# Reshaping a nanobody against a tetratricopeptide repeat protein

A methionine, with its long, flexible, sulfur-bearing side chain, lies along one helix of the site examined here, among leucines, alanines and charged residues. The site belongs to a tetratricopeptide repeat protein from Desulfovibrionaceae, and the sequence may represent only one domain of it.

Target: MPEVQAIVRYNSEACRAEREGRLDQAMLSLAMALRLAREIDRPLLEAHSKKHMGRIYARAGRPEEAELCFRMALRLRPSGFAGL

Starting nanobody (VHH, 120 residues): EVQLVESGGGLVQAGGSLRLSCAASGFTISSGLATWYRQAPGKEREWVAAIRSNGITDYADSVKGRFTISRDNSKNTVYLQMNSLKPEDTAVYYCNVLTARMLSPVPDYWGQGTQVTVSS

Here is the predicted structure of the unmutated complex.
Amino acid sequence: MPEVQAIVRYNSEACRAEREGRLDQAMLSLAMALRLAREIDRPLLEAHSKKHMGRIYARAGRPEEAELCFRMALRLRPSGFAGL
Amino acid sequence: EVQLVESGGGLVQAGGSLRLSCAASGFTISSGLATWYRQAPGKEREWVAAIRSNGITDYADSVKGRFTISRDNSKNTVYLQMNSLKPEDTAVYYCNVLTARMLSPVPDYWGQGTQVTVSS
């Protein structure tokens, strides 16, 4: 419960920072959300944060890092899930 | 060079208190996300408390109300005040800082840990 609540708050903070153009702050919040999701073995939450990190890298002009993030996020989803 | 040094661990009786310190060098600690983790023998590392660059704090349920994370920017140090200690709080406590110096990979730094032992 508290780790999941913290993940949700870090993801919200990342969205807010991204809207304000503070990509480094967004990345910090996502890195923490990703770590917590991995620690509590929640691969769908991990995939969500990883996909968001990919969008941040793409926006920052880092397309190779973005592509890696997107591929890793896809690997975390169950086979046959909506392809996301 | 970035360095994190934990201190303040020790042996304490149940119900007692300790204050852990994490002193940073090589960067300004307030620009990162500081986190305390702990690891008891034979267990996986457990997230304990975090303080964000904007000063907002988060706690694991197991320590909420007993532990307080804080930061003193003038000393470039993060603290963990641990009150009402229980034997189950026995662990090596690690300080971790995520920094935004580089976007990829996001650098993180760890101290070597400080032992906390709570006797019954």

All structures and binding effects below are model predictions, and experiments might show something different. Residues are numbered sequentially along each chain, not by an antibody numbering scheme. Each trial introduced mutations into the working design, the best binder up to that point, and was judged against it. The first working design was the starting nanobody, which could not be placed reliably on the target.

## Trial 1: N96T and A100M

N96T and A100M together were predicted to weaken binding. Both lay in the binder's CDR3 loop, where one exchanged an amide for a branched hydroxyl side chain and the other lengthened a methyl group into a thioether. Neither parent nor variant had a dependable pose, so contacts could not explain the loss.

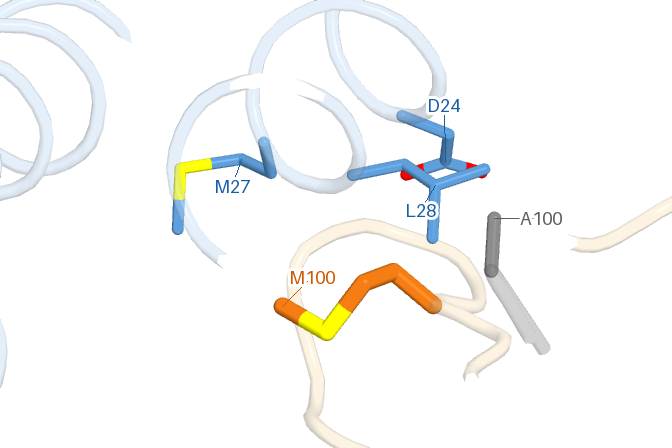
A100M near target D24, M27 and L28, with the old side chain in gray, the new one in orange and target residues in blue. Throughout, dashed lines are the polar contacts of just the one model drawn; the text counts only contacts that most of the models share.

## Trial 2: S104L

In the model, S104L appeared to leave the nanobody worse at binding. A small polar CDR3 residue became larger and hydrophobic, but the pose remained uncertain and offered no explanation. The starting sequence stayed in use.

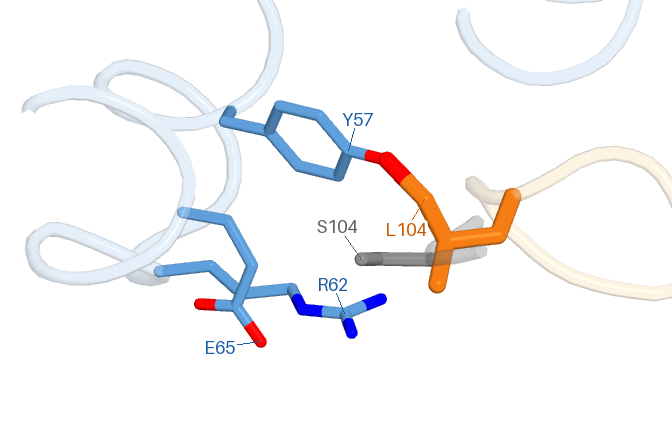
S104L beside target Y57, R62 and E65.

## Trial 3: R52Q, N96M and S104T

The computed verdict on R52Q, N96M and S104T was that they stabilized binding, and the variant became the working design. A credible pose emerged. Binder Q52, in CDR2, packed on target Y10, while in CDR3 M96 lay against target R35 and T104 hydrogen-bonded to target R62.

Removing a positive charge may have suited a site bearing several arginines, and methionine can pack along an arginine's hydrocarbon stem. The three contributions could not be separated.

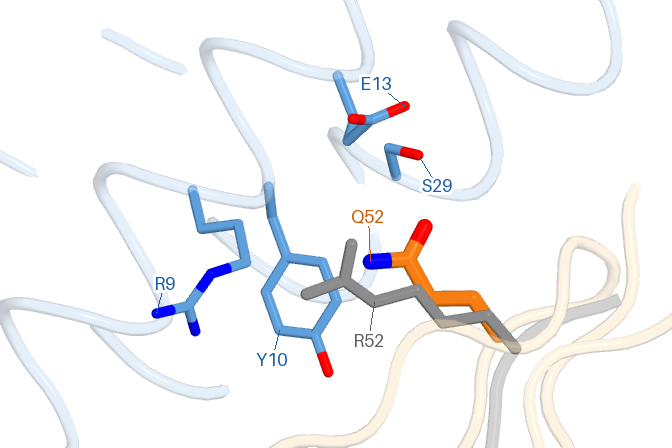
R52Q among target R9, Y10, E13 and S29.

## Trial 4: D58F and D108W

With D58F and D108W, the complex was predicted to form less readily. Binder D58, in CDR2, had packed on target A6 and R9, formed a salt bridge with R9 and hydrogen-bonded to Y10. Binder D108, in CDR3, had formed a salt bridge with target R35. Bulky, uncharged aromatics could reproduce neither charge pair, which may explain why the pose became uncertain.

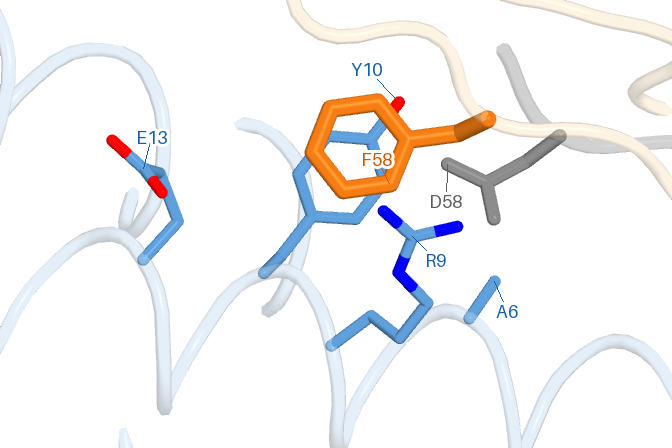
D58F near target A6, R9, Y10 and E13.

## Trial 5: T99F

T99F and the working design were equivalent in predicted binding. At this CDR3 position, threonine and phenylalanine alike only grazed target L28, so the ring found no new surface to cover. Binder P105 also lost its packing on target M27, and the mutation was not kept.

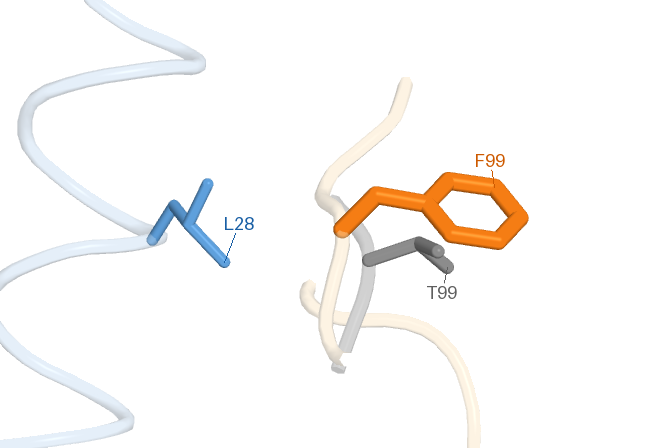
T99F beside target L28.

## Trial 6: L33M, L98W and M102Q

After L33M, L98W and M102Q, the target was expected to be bound less well. Binder L33, in CDR1, had packed on target Y10, L28 and M32. In CDR3, L98 had covered target L28, A31 and M32, and the backbone of M102 had hydrogen-bonded to target R62.

The variant had no reliable pose. Both leucines had shared one hydrophobic patch, where tryptophan may have been too large, although no single mutation could be blamed.

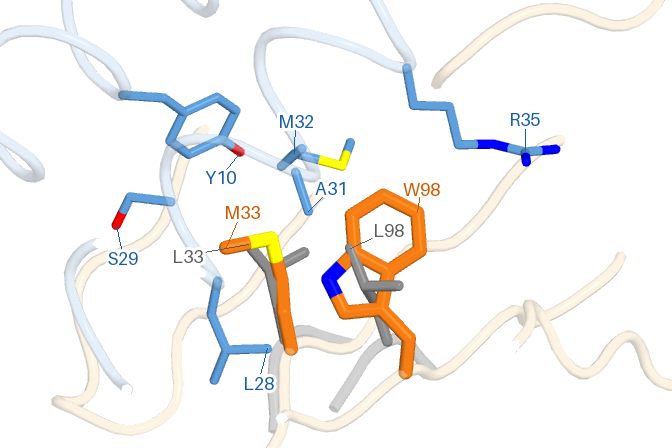
L98W and L33M among target Y10, L28, S29, A31, M32 and R35.

## Trial 7: N54S

N54S left predicted binding about where it was. Binder N54, in CDR2, had hydrogen-bonded to target E13, whereas the shorter serine made no lasting contact. That bond apparently contributed little, as is common where water competes for polar groups. Asparagine was retained.

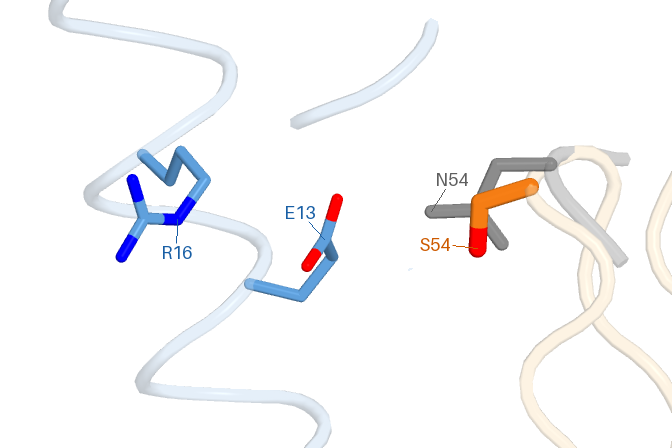
N54S near target E13 and R16.

## Trial 8: T35R and S53R

In the model, T35R and S53R appeared to make the nanobody a far worse binder. Binder T35, in CDR1, had packed on target M32, and S53, in CDR2, had hydrogen-bonded to target Q25. With two long, charged side chains in their place, no dependable pose remained. One plausible cause was a charge forced against the hydrophobic M32, close to the target's own R35.

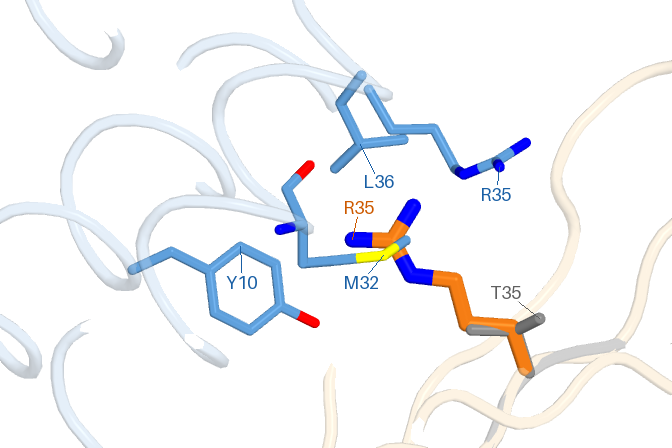
T35R, with the variant laid onto the earlier design's pose, near target Y10, M32, R35 and L36.

## Trial 9: Q52G and L103F

Q52G and L103F were judged strongly destabilizing for the modelled complex, whose pose became uncertain. Binder Q52 had packed on target Y10. Binder L103, in CDR3, had packed on target L23, D24 and Y57, with backbone hydrogen bonds to the last two. Glycine removed one packing side chain, while the rigid phenylalanine ring may have crowded the other site. Either could have caused the decline.

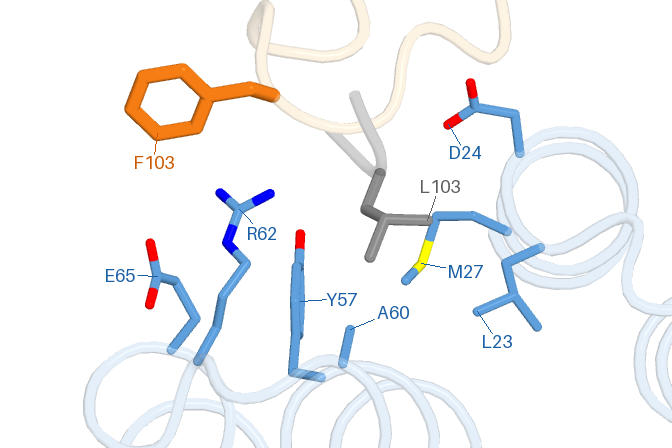
L103F, with the variant laid onto the earlier design's pose, near target L23, D24, M27, Y57, A60, R62 and E65.

## Trial 10: T35M and T99V

With T35M and T99V, the complex was expected to form about as readily as before. Binder M35 packed on target M32 as threonine had, V99 still only brushed target L28, and binder P105 lost contact with target M27. Position 35 thus seemed able to accept a longer side chain that was neutral and flexible. Neither mutation was adopted.

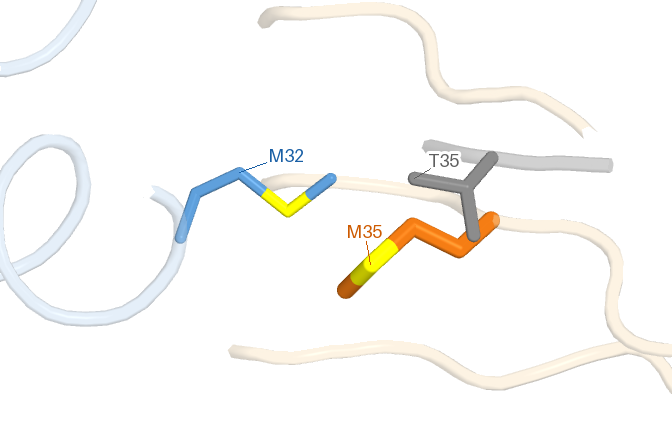
T35M beside target M32.

## Trial 11: G32A and L103G

Against the working design, G32A with L103G was stronger in predicted binding, and both were carried forward. Binder position 32, in CDR1, only skimmed target L28 before and after. G103 gave up the leucine's packing and backbone bonds, keeping just a light touch on target Y57 and R62. Binder V106 gained packing on target A31, while P105 left target M27 and A31.

These contacts did not readily explain the gain. Glycine may have let CDR3 relax, or alanine may have steadied CDR1.

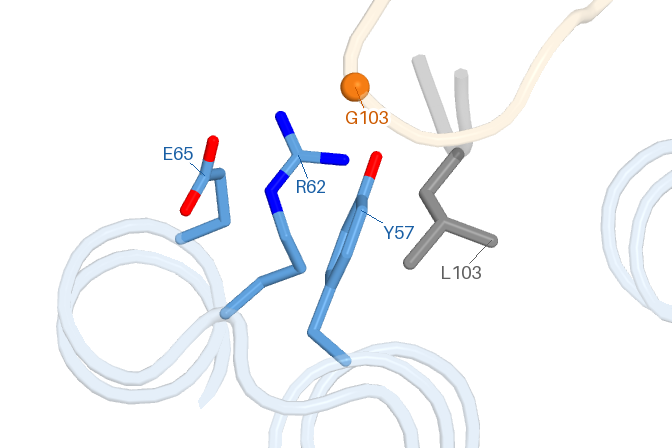
L103G, with the old binder laid onto the new pose, near target Y57, R62 and E65.

## Trial 12: T104L

Following T104L, the target was predicted to be bound about equally well. In this working design, binder T104 made only glancing contact with target Y57, whereas leucine packed on Y57 and L68. As in trial 2, leucine here brought no advantage, and the added packing did not reveal why. Threonine stayed.

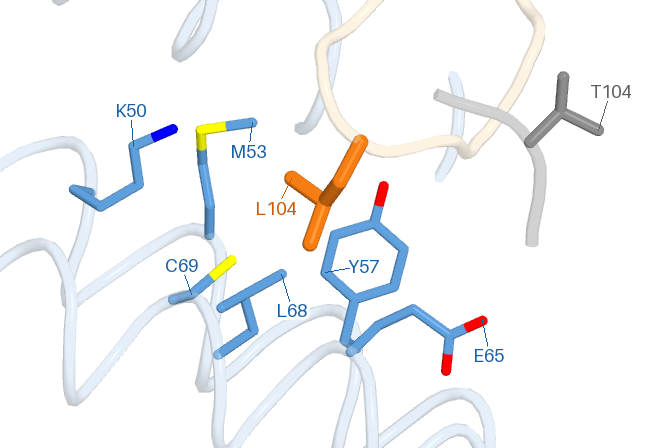
T104L, with the old binder laid onto the new pose, among target K50, M53, Y57, E65, L68 and C69.

## Trial 13: T99R

The computed effect of T99R was to strengthen binding, and it entered the working design. Arginine, like threonine, scarcely reached target L28. The changes lay elsewhere: binder L33 regained packing on target L28, the G103 backbone hydrogen-bonded to target D24, and P105 returned to target M27, while V106 left target A31.

The benefit was therefore probably indirect, perhaps through loop shape or a longer-range effect of the charge, which the phenylalanine and valine tried in an earlier background lacked.

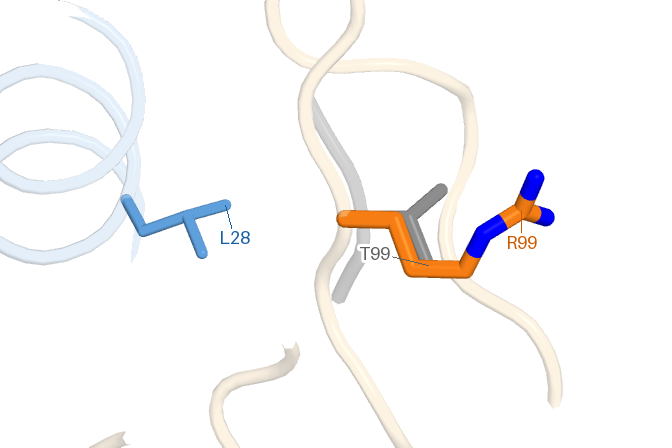
T99R beside target L28.

## Trial 14: S53G and T104R

In the model, S53G and T104R appeared to leave a poorer binder. Binder S53 had hydrogen-bonded to target Q25, and T104 was by now bonded to target R62 again. Neither replacement held a steady contact, and arginine may have been repelled by R62. Binder M102 gained packing on target L23, M27 and Y57, but this evidently did not compensate, and G103 and P105 lost their holds on target D24 and M27.

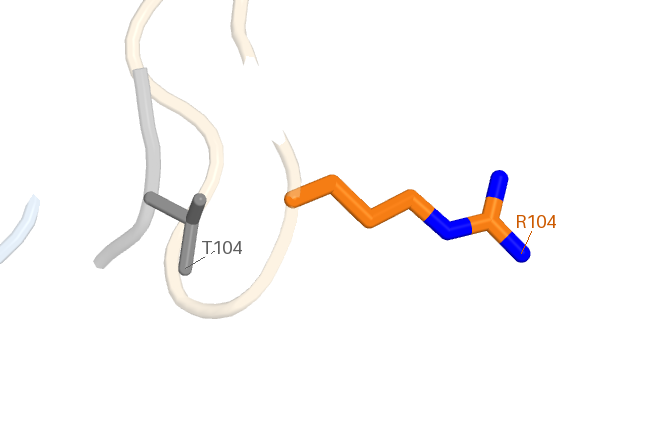
T104R, with the old binder laid onto the new pose and no target residue close enough to be drawn.

## Trial 15: A50L and T104N

The computed verdict on A50L and T104N was a large destabilization of binding, with no trustworthy pose. Binder A50, in CDR2, had lightly touched target Y10, and T104 had hydrogen-bonded to target R62. Asparagine can also accept hydrogen bonds, though with different geometry, and leucine may have lacked room beside Y10. The trial could not distinguish these explanations.

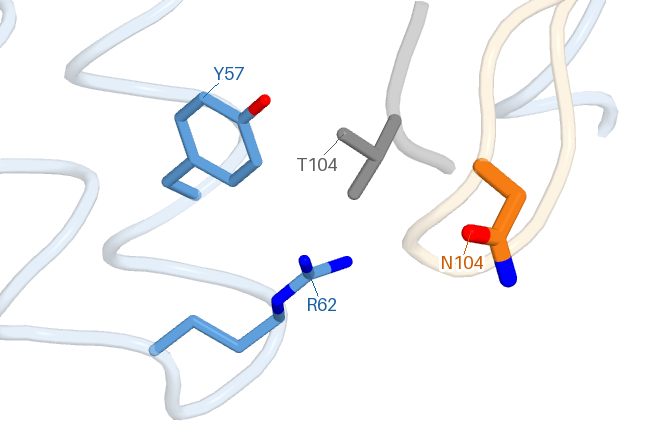
T104N, with the variant laid onto the earlier design's pose, near target Y57 and R62.

## Trial 16: L33W and P105H

With L33W and P105H, the modelled complex formed less readily. Binder W33 added target Y10 and S29 to the leucine's contacts with L28 and M32. In CDR3, H105 only brushed target Y57, where proline had packed on M27.

Binder Q52 switched its hydrogen bond from target S29 to E13, and V106 gained packing on target A31, but T35 lost target M32 and G103 lost target D24. The large indole may have displaced its neighbors, and polar histidine may have suited the M27 surface poorly.

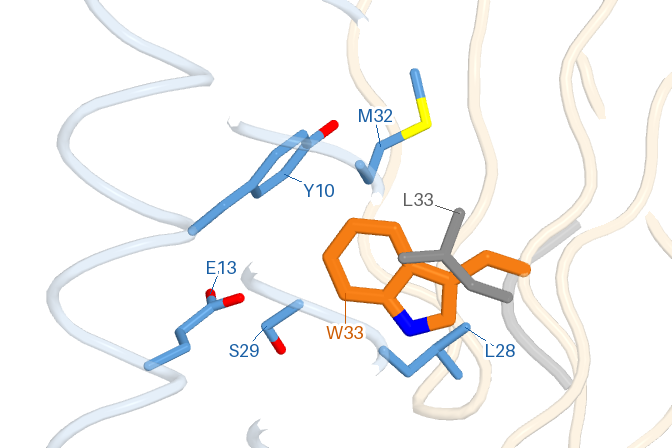
L33W among target Y10, E13, L28, S29 and M32.

## Trial 17: D58T and P105L

Compared with the working design, D58T with P105L gave stronger predicted binding, and both were kept. Binder T58 surrendered the salt bridge to target R9 but still packed on A6, and it both packed on and hydrogen-bonded to Y10. Binder L105 extended proline's contact with target M27 to A31 and M53.

The backbone of binder framework residue W47 gained a hydrogen bond to target E39, while binder Y37 lost its contacts with E39 and M102 lost its backbone bond to target R62. Fuller hydrophobic packing plausibly outweighed these losses, though the credit belonged to the pair.

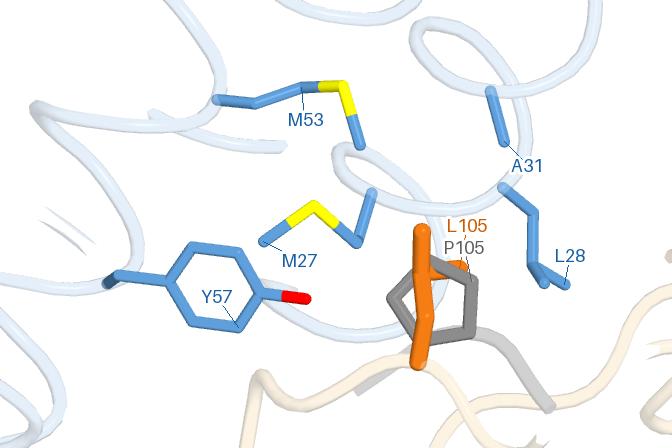
P105L among target M27, L28, A31, M53 and Y57.

## The resulting design

The best design overall carried G32A, R52Q, D58T, N96M, T99R, L103G, S104T and P105L. It was predicted to bind far better than the starting nanobody, and its interface was modelled with confidence.

Final nanobody: EVQLVESGGGLVQAGGSLRLSCAASGFTISSALATWYRQAPGKEREWVAAIQSNGITTYADSVKGRFTISRDNSKNTVYLQMNSLKPEDTAVYYCMVLRARMGTLVPDYWGQGTQVTVSS

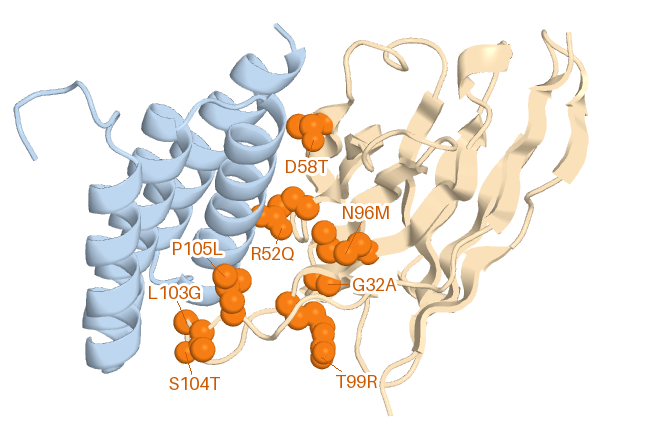
The final complex, with the target in pale blue, the binder in pale orange and side chains that differ from the start as orange spheres.

## What the target wants from a binder

The predictions favored nonpolar cover for the target helix bearing M27, L28, A31 and M32. Leucines at binder positions 33, 98 and 105 supplied much of it, helped by T35, A100 and framework W47, which also packed on target E3 and L36.

Around that core, they favored matched polar partners. Binder D108 paired with target R35, against which M96 also packed. Neutral hydrogen-bonding side chains served at Q52, T58 and T104, facing target S29, Y10 and R62 respectively, while binder I56 packed on target R9 and E13. The backbones of binder M102 and G103 bonded to target D24, and arginine was preferred at binder position 99 despite little direct contact.

The predictions argued for caution with large aromatics at binder positions 33, 58, 98, 103 and 108, arginine at 35, 53 and 104, leucine at 50 and histidine at 105, although each was tested only alongside other mutations. Extra contacts alone did not ensure a better predicted binder, and the design that fared best combined medium-sized hydrophobic side chains at the center with hydrogen bonds and a salt bridge around them.